Mutations in a minibinder against an archaeal zinc-binding protein

The binder covers a strand of the target and the loops and helices around it, a surface that mixes basic, polar and hydrophobic side chains. The target is a zinc-binding protein from a Candidatus Bathyarchaeota archaeon, and its sequence may represent a single domain. All structures and effects on binding described here are computed, not measured.

Target sequence: MSEERKVAVVACGGMDKALGSVARACAFKVVEKLKPESSVLVCIPPLVIGAKPHSEWVKKYSIITIDGCSERCATKIVAKNGGKIRGRVFIPQSAQKYGLKPKTSTDIGLEGEELAEKIAHETALLVDKILRK

Starting binder, 91 residues: SVYFVFDPEKAGKGKDAKKLEKLADKIMDLRADFYEAKMKYDSDEGKGSPKLKKKIEKLIKKLIKLLEKFRKLAEKLGVPEEYEELKAAVF

Predicted complex (target, then binder):
């Protein structure tokens, strides 16, 4: 029950871009809906300052990063904190694949929600793939 | 596939394994730059821009070149499947 294998999901913290908000919506859908027993949500601020439990989860679990722009902040911050990144999701690539355009950073709109849902399902499959290895 | 799964421990512990991991990271940086440039090119503001078109073409050439370096190194290290995962994630 308590120490089962899990995957940590770390999403873009960028507040100024719609695709960053899609990344966070995707992470919530994965952790709360699709894989609630096999994933945890890691917040970047507590990770960076070393606050528990997020700093411990990054060292304990395999990690999927979900980035919303080419700065790849989630990926870079996890790497700087010694995390083992097993999956790298890049929201702009998915947006182009599905032809879906989120609205704004504070309201991603129907297309943004559809995009987050599609990526969340793909990311959930990635959680399973990582745990089978 | 629009994501990359990489287990660096499969490639071993030597200098070449570290090179493989750094190459993957660089390729993922360029993937991010490529799709961001493509998104701008497809937007109303950037549509038809020769500058963005040239940038996209340069990024594709760089990606192909680095993917080939990755393929050769992954084969040398006995992890050719990592190349297939990376290639599928980039394009």
């Amino acid at each position: 029950m308590s120490e089962e294998r899990k995957v940590a999901v770390v999403a873009c913290g960028g507040m100024d871009k719609a695709l960053g908000s899609v990344a966070r919506a995707c992470a919530f859908k994965v952790v709360e809906k699709l894989k609630p027993e096999s994933s945890v949500l890691v917040c970047i601020p507590p990770l960076v300052i070393g606050a528990k439990p997020h700093s411990e989860w990054v060292k304990k679990y395999s990690i999927i990063t979900i980035d919303g722009c080419s700065e790849r902040c989630a990926t870079k911050i996890v790497a700087k904190n010694g995390g083992k990144i097993r999956g790298r999701v890049f929201i702009p690539q998915s947006a182009q694949k599905y032809g879906l355009k989120p609205k704004t950073s504070t309201d991603i709109g129907l297309e943004g929600e559809e995009l987050a849902e599609k990526i969340a399902h793909e990311t959930a499959l990635l959680v399973d793939k990582i745990l089978r290895k | 596939s629009v994501y990359f799964v990489f287990d660096p421990e499969k490639a071993g512990k030597g200098k070449d394994a570290k090179k493989l991991e750094k190459l993957a990271d660089k390729i993922m940086d360029l993937r991010a730059d490529f799709y961001e440039a493509k998104m701008k090119y497809d937007s109303d503001e950037g549509k038809g821009s020769p500058k963005l078109k040239k940038k996209i073409e340069k990024l594709i050439k760089k990606l192909i070149k680095l993917l080939e370096k990755f393929r050769k190194l992954a084969e040398k290290l006995g992890v050719p499947e990592e190349y297939e995962e990376l290639k599928a994630a980039v394009f």

Helix 1 of the binder lies against target S70, R72, R88, F90 and Q93. Its N-terminal loop reaches target R86, V89 and L126, and helix 3 meets target K129. Mutations are always in the binder, and each mutant is compared with the parent sequence, the best design up to that point.

(1) V to Y at position 2 leaves predicted binding about the same. In the N-terminal loop, valine rests against target Q93, whereas the larger tyrosine only grazes target R88, V89 and Q93. The mutation is not kept.

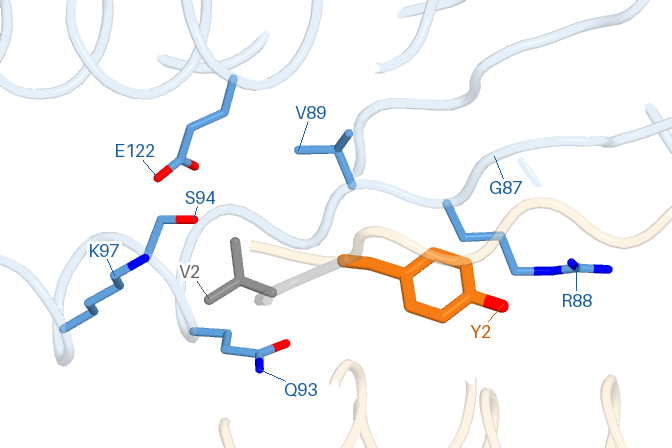
V to Y at position 2 near target R88, V89 and Q93, with the old side chain gray, the new one orange and target residues blue. Dashes in these pictures mark polar contacts in a single prediction; the text follows the consensus of the predictions, so the two can differ.

(2) F to Y at position 6 makes no appreciable difference to predicted binding and is dropped. This loop residue gains a backbone hydrogen bond to target R86, but binder V5 loses its packing there, so the changes may cancel.

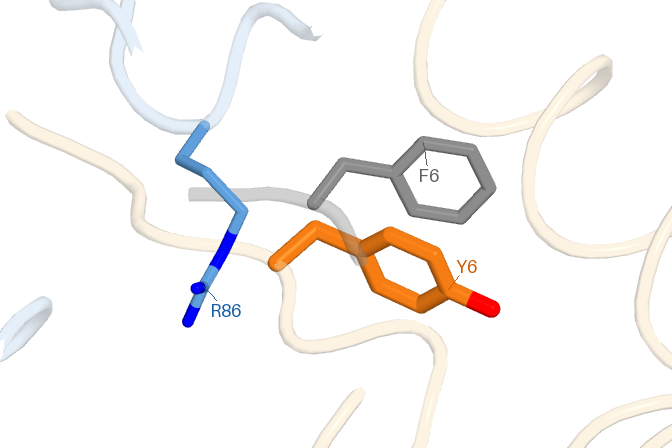
F to Y at position 6, with target R86.

(3) With K to R at position 10, predicted binding is essentially unchanged. Neither basic side chain makes lasting contact with the target from this loop position, and lysine stays.

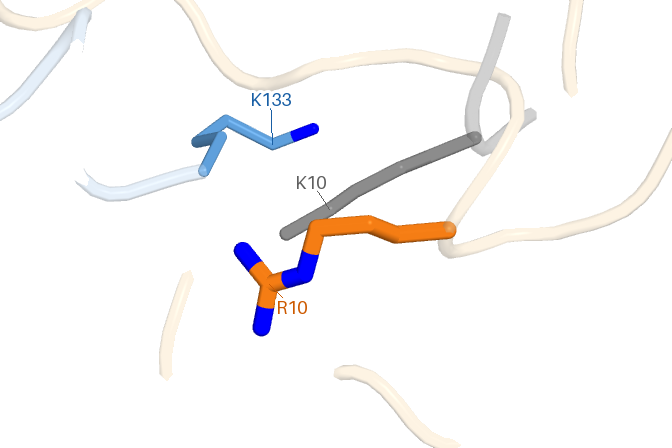
K to R at position 10, with target K133.

(4) R to L at position 31 is predicted to bind worse. From helix 1, arginine hydrogen-bonds to target Q93 and the backbone of target R88. Leucine has no side-chain donor and only brushes Q93, which probably explains the loss. Arginine is retained.

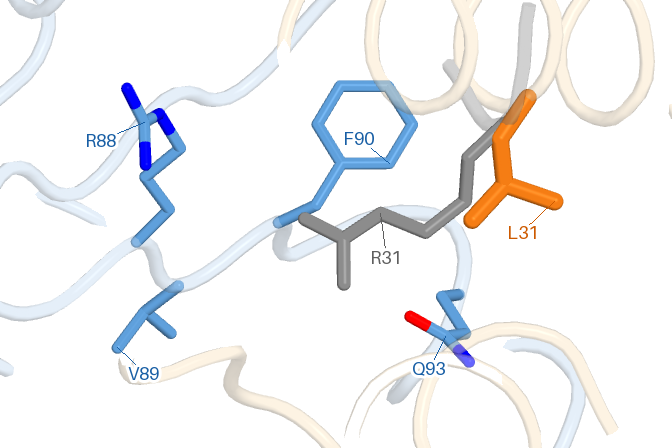
R to L at position 31, with target R88, F90 and Q93.

(5) The mutant combining Y to K at position 3, E to H at position 36, K to N at position 38 and V to W at position 90 is predicted to bind far worse and is discarded. In the parent, binder Y3 packs against target V89 and L126, and binder E36 hydrogen-bonds to target S70. The mutant cannot be placed reliably on the target, and no single mutation can be blamed.

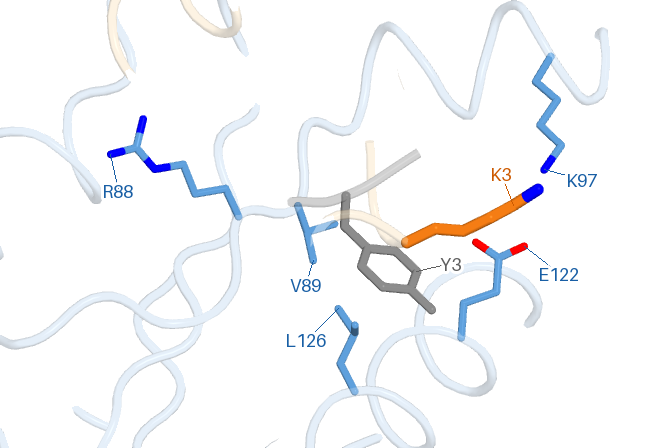
Y to K at position 3, with target V89, E122 and L126.

(6) For D to W at position 29, predicted binding is weaker. The helix 1 aspartate forms a salt bridge with target R72, which a bulky, neutral tryptophan cannot supply. That explanation is tentative because the mutant's placement is uncertain. Aspartate stays.

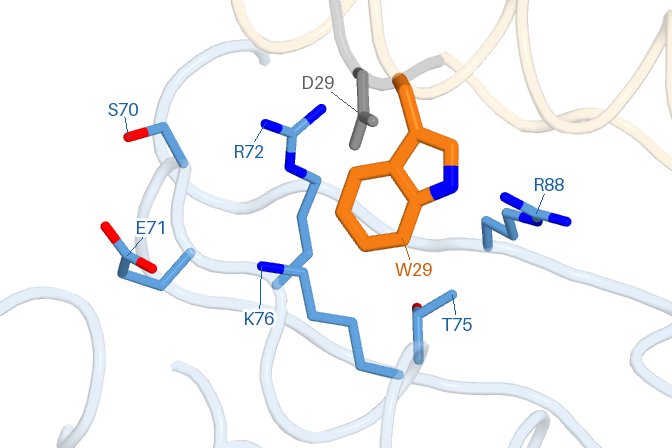
D to W at position 29, with target S70, R72 and R88.

(7) Y to W at position 35 is predicted to bind better. This helix 1 residue keeps its packing against target F90 and Q93 and trades a backbone hydrogen bond to target Q96 for packing against it. Binder M39 now reaches target P92, and binder D42 hydrogen-bonds to Q96. The broader ring seems to cover this patch more fully, and the mutant becomes the parent sequence.

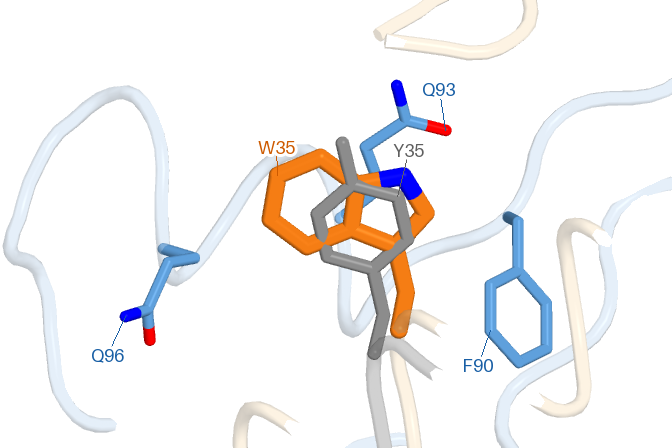
Y to W at position 35, with target F90, Q93 and Q96.

(8) F to M at position 91 weakens predicted binding and is not kept. Both C-terminal residues only skim target Q93, and binder V90 even gains a backbone hydrogen bond to it. The contacts do not explain the result.

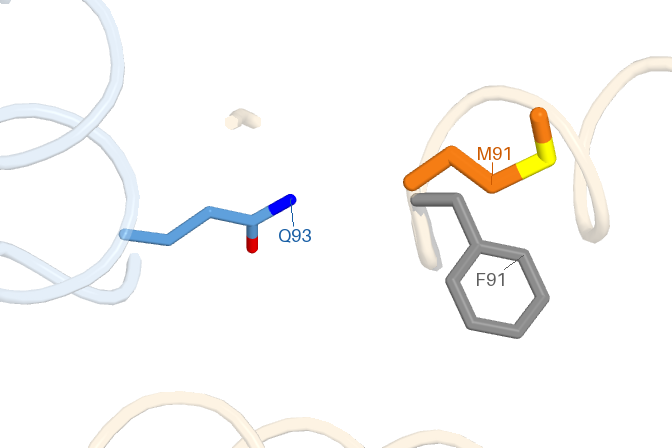
F to M at position 91, with target Q93.

(9) After V to D at position 5, predicted binding is about level with the parent. Valine packs against target R86. Aspartate adds packing on target I85 and R88, a backbone hydrogen bond with R86 and a salt bridge with R88. However, binder D29 and D33 lose their salt bridges to target R88 and R72, respectively, perhaps offsetting the gain. Valine remains.

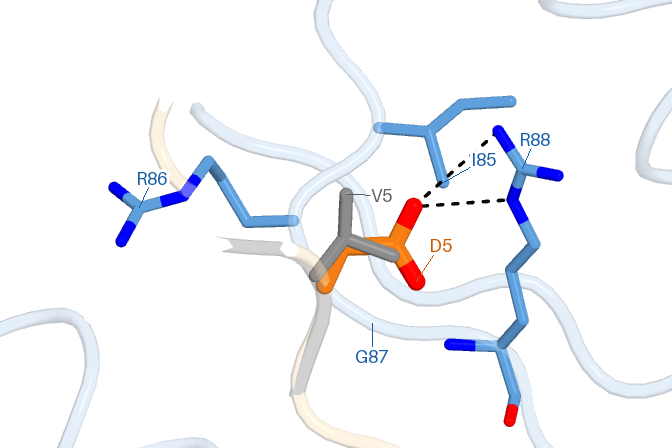
V to D at position 5, with target I85, R86 and R88.

(10) Together, F to A at position 4, A to E at position 32, K to E at position 38 and D to Y at position 42 make predicted binding much weaker. Binder E32 forms salt bridges with target R72 and R88, but Y42 lacks the aspartate's hydrogen bond to target Q96. Binder R31, W35 and M39 also lose contacts with target Q93, Q96 and L19, respectively. The individual effects cannot be separated, and the set is dropped.

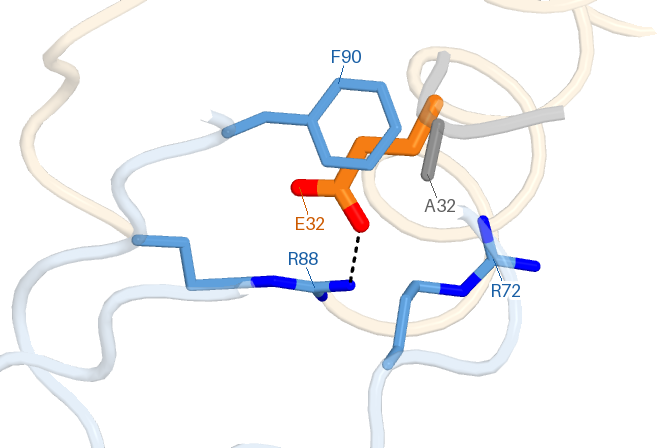
A to E at position 32, with target R72, R88 and F90.

(11) A mutant with S to T at position 1, P to A at position 8, E to P at position 36 and E to K at position 85 is predicted to bind far worse. Binder position 8 leaves target R86, position 36 loses its hydrogen bonds to target S70, and position 85 loses its salt bridge with target K129. Proline may also distort helix 1. Any of these could contribute, and none of the mutations is kept.

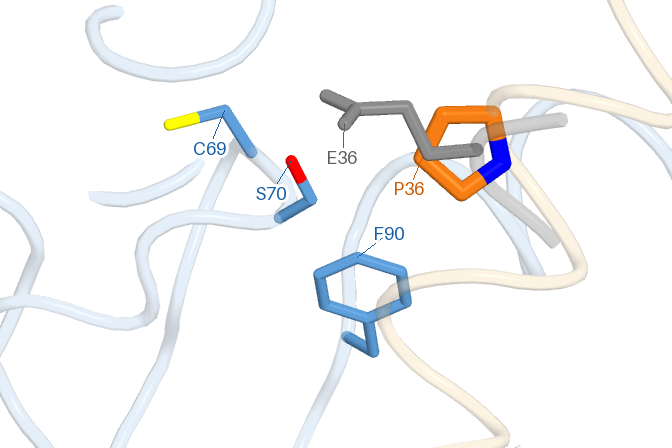
E to P at position 36, with target C69, S70 and F90.

(12) With E to S at position 21, predicted binding is stronger. Neither residue holds a contact with the target from this part of helix 1, so the effect is presumably indirect. Binder F4 and V5 gain packing against target R86 and I85, respectively. This mutant becomes the parent sequence.

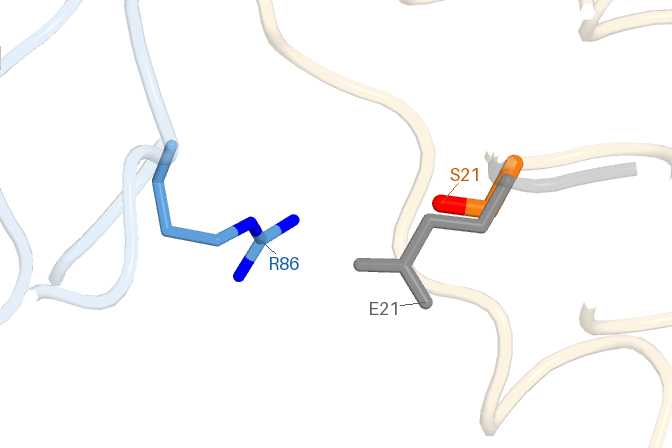
E to S at position 21, with target R86.

(13) M to Y at position 39 has little effect on predicted binding. The helix 1 methionine lies against target L19 and P92, and tyrosine extends this to target A95 and Q96. The wider contact brings no evident benefit, so methionine stays.

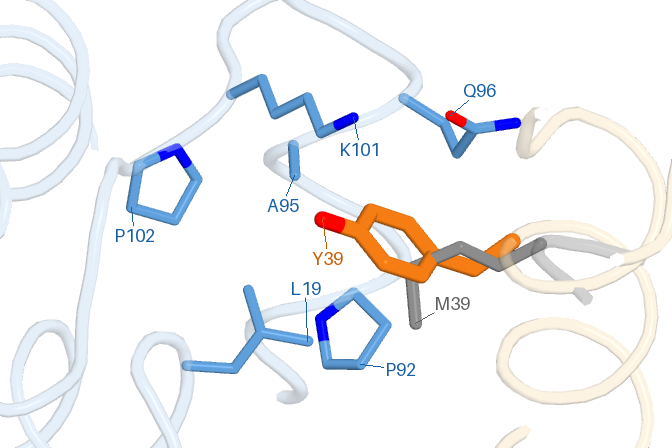
M to Y at position 39, with target L19, P92, A95 and Q96.

(14) D to M at position 25 is predicted to bind about as well as the parent and is not adopted. This helix 1 position exchanges a salt bridge with target R88 for packing against target I85 and R88 and a backbone hydrogen bond to R88. The trade appears roughly even.

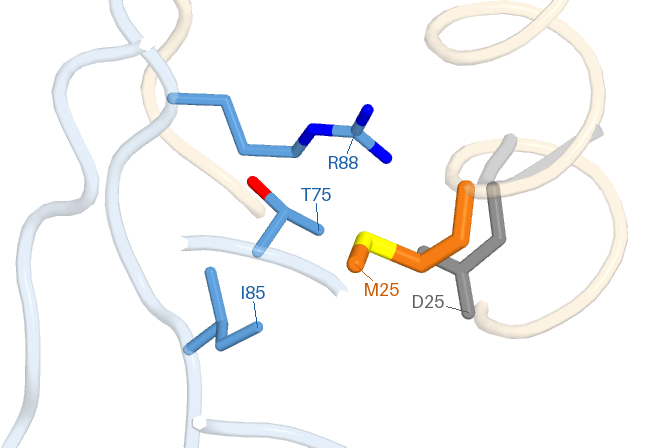
D to M at position 25, with target I85 and R88.

(15) A to I at position 32 makes predicted binding much weaker and is discarded. Both residues pack against target S70, R72 and F90, but the neighbors in helix 1 suffer. Binder D33 loses its salt bridge with R72, W35 its packing on F90, and E36 its hydrogen bond to the S70 backbone. The bulky, β-branched side chain may wedge the helix away.

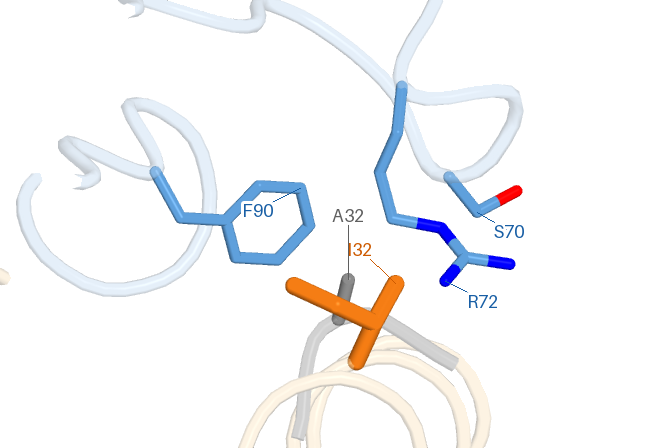
A to I at position 32, with target S70, R72 and F90.

(16) Combining V to H at position 2, D to M at position 25, A to D at position 32 and E to D at position 85 gives stronger predicted binding. Binder D32 forms salt bridges with target R72 and R88 while still packing against target F90. Binder M25 lies against R88, D85 preserves the salt bridge with target K129, and H2 leaves the interface. A short acid plausibly suits the arginines, but its effect is not isolated, and M25 alone made little difference. All four mutations enter the parent sequence.

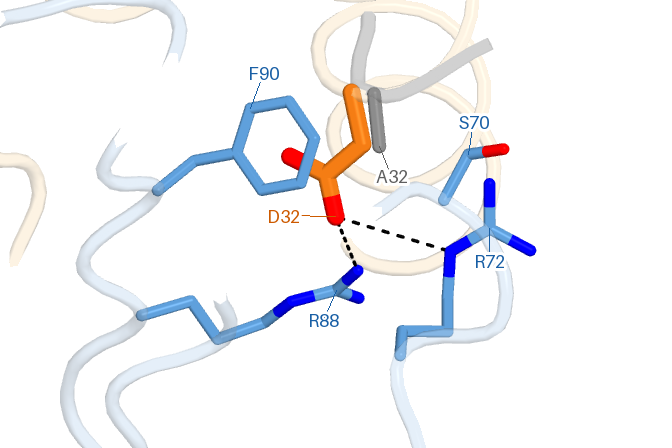
A to D at position 32, with target R72, R88 and F90.

(17) With D to N at position 32, D to Y at position 42, E to D at position 82 and F to Y at position 91, predicted binding is far weaker. Binder N32 hydrogen-bonds to target R88 but cannot form salt bridges, and binder R31 loses its bond to the R88 backbone. Binder Y42 gives up the hydrogen bond to target Q96, while positions 82 and 91 make no lasting contact. The lost charges may matter, though the cause is unresolved. The parent is retained.

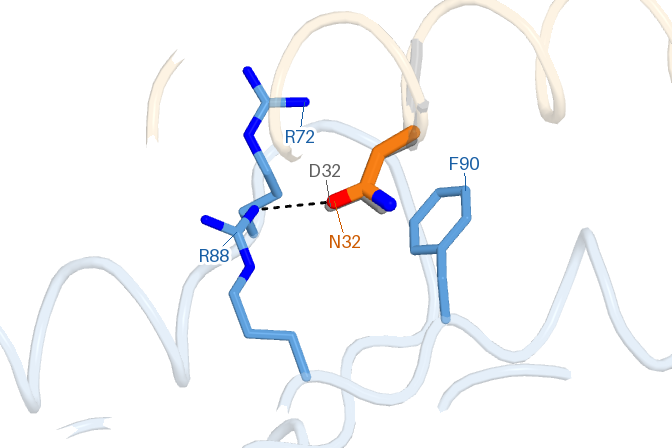
D to N at position 32, with target R72, R88 and F90.

(18) The mutant carrying F to H at position 4, F to Y at position 6, E to D at position 82 and D to L at position 85 is predicted to bind worse. Binder position 6 loses its backbone pairing with target R86, and L85 cannot form the salt bridge with target K129. Positions 4 and 82 make little or no contact. Y6 alone was neutral in an earlier parent, but no single cause is established here. The set is not kept.

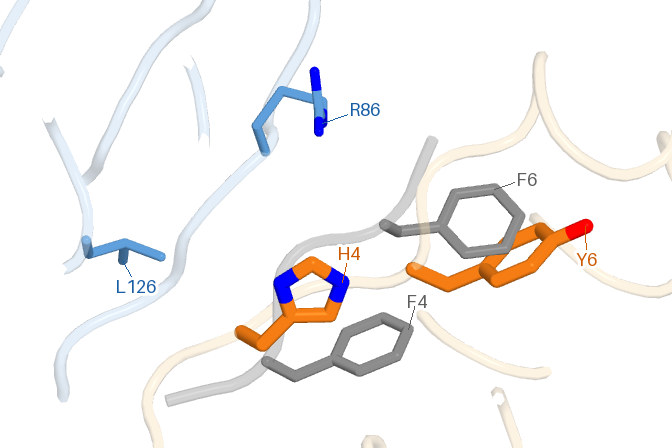
F to Y at position 6 and F to H at position 4, with target R86 and L126.

The best design overall is mutant 16, which carries H2, S21, M25, D32, W35 and D85. It is predicted to bind far better than the starting binder, with a confidently modelled interface.

Final sequence: SHYFVFDPEKAGKGKDAKKLSKLAMKIMDLRDDFWEAKMKYDSDEGKGSPKLKKKIEKLIKKLIKLLEKFRKLAEKLGVPEEYEDLKAAVF

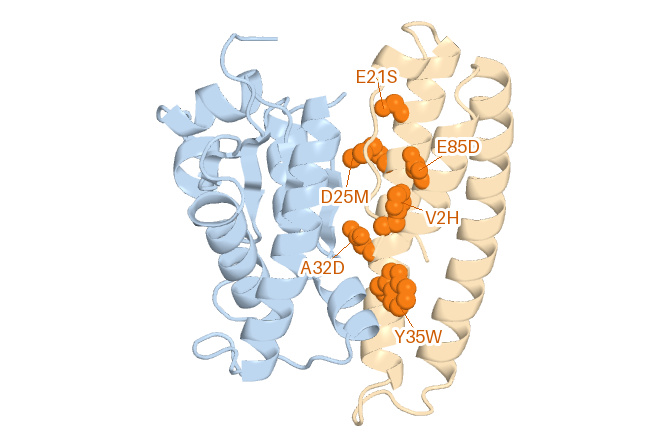
The final complex, with the target pale blue, the binder pale orange and side chains that differ from the start as orange spheres.

For this target, the predictions favor an interface carried by helix 1. Aspartates at binder positions 29, 32 and 33 meet the basic patch of target R72 and R88, and arginine at 31 donates hydrogen bonds to target Q93 and the R88 backbone. Tryptophan at binder position 35 covers target F90, Q93 and Q96, while methionine or tyrosine at 39 lies against target L19 and P92. Serine is favored over glutamate at binder position 21, apparently indirectly.

The best model also pairs acids at binder positions 36, 42 and 85 with target S70, Q96 and K129, respectively, and packs binder Y3 and V5 against the target helix bearing L126 and I130. The acids and Y3 were changed only in combinations, so their individual roles are less certain. The predictions argue against isoleucine at binder position 32, hydrophobic replacements for D29 or R31, and methionine at 91, and they give no reward for simply enlarging positions 2 or 39.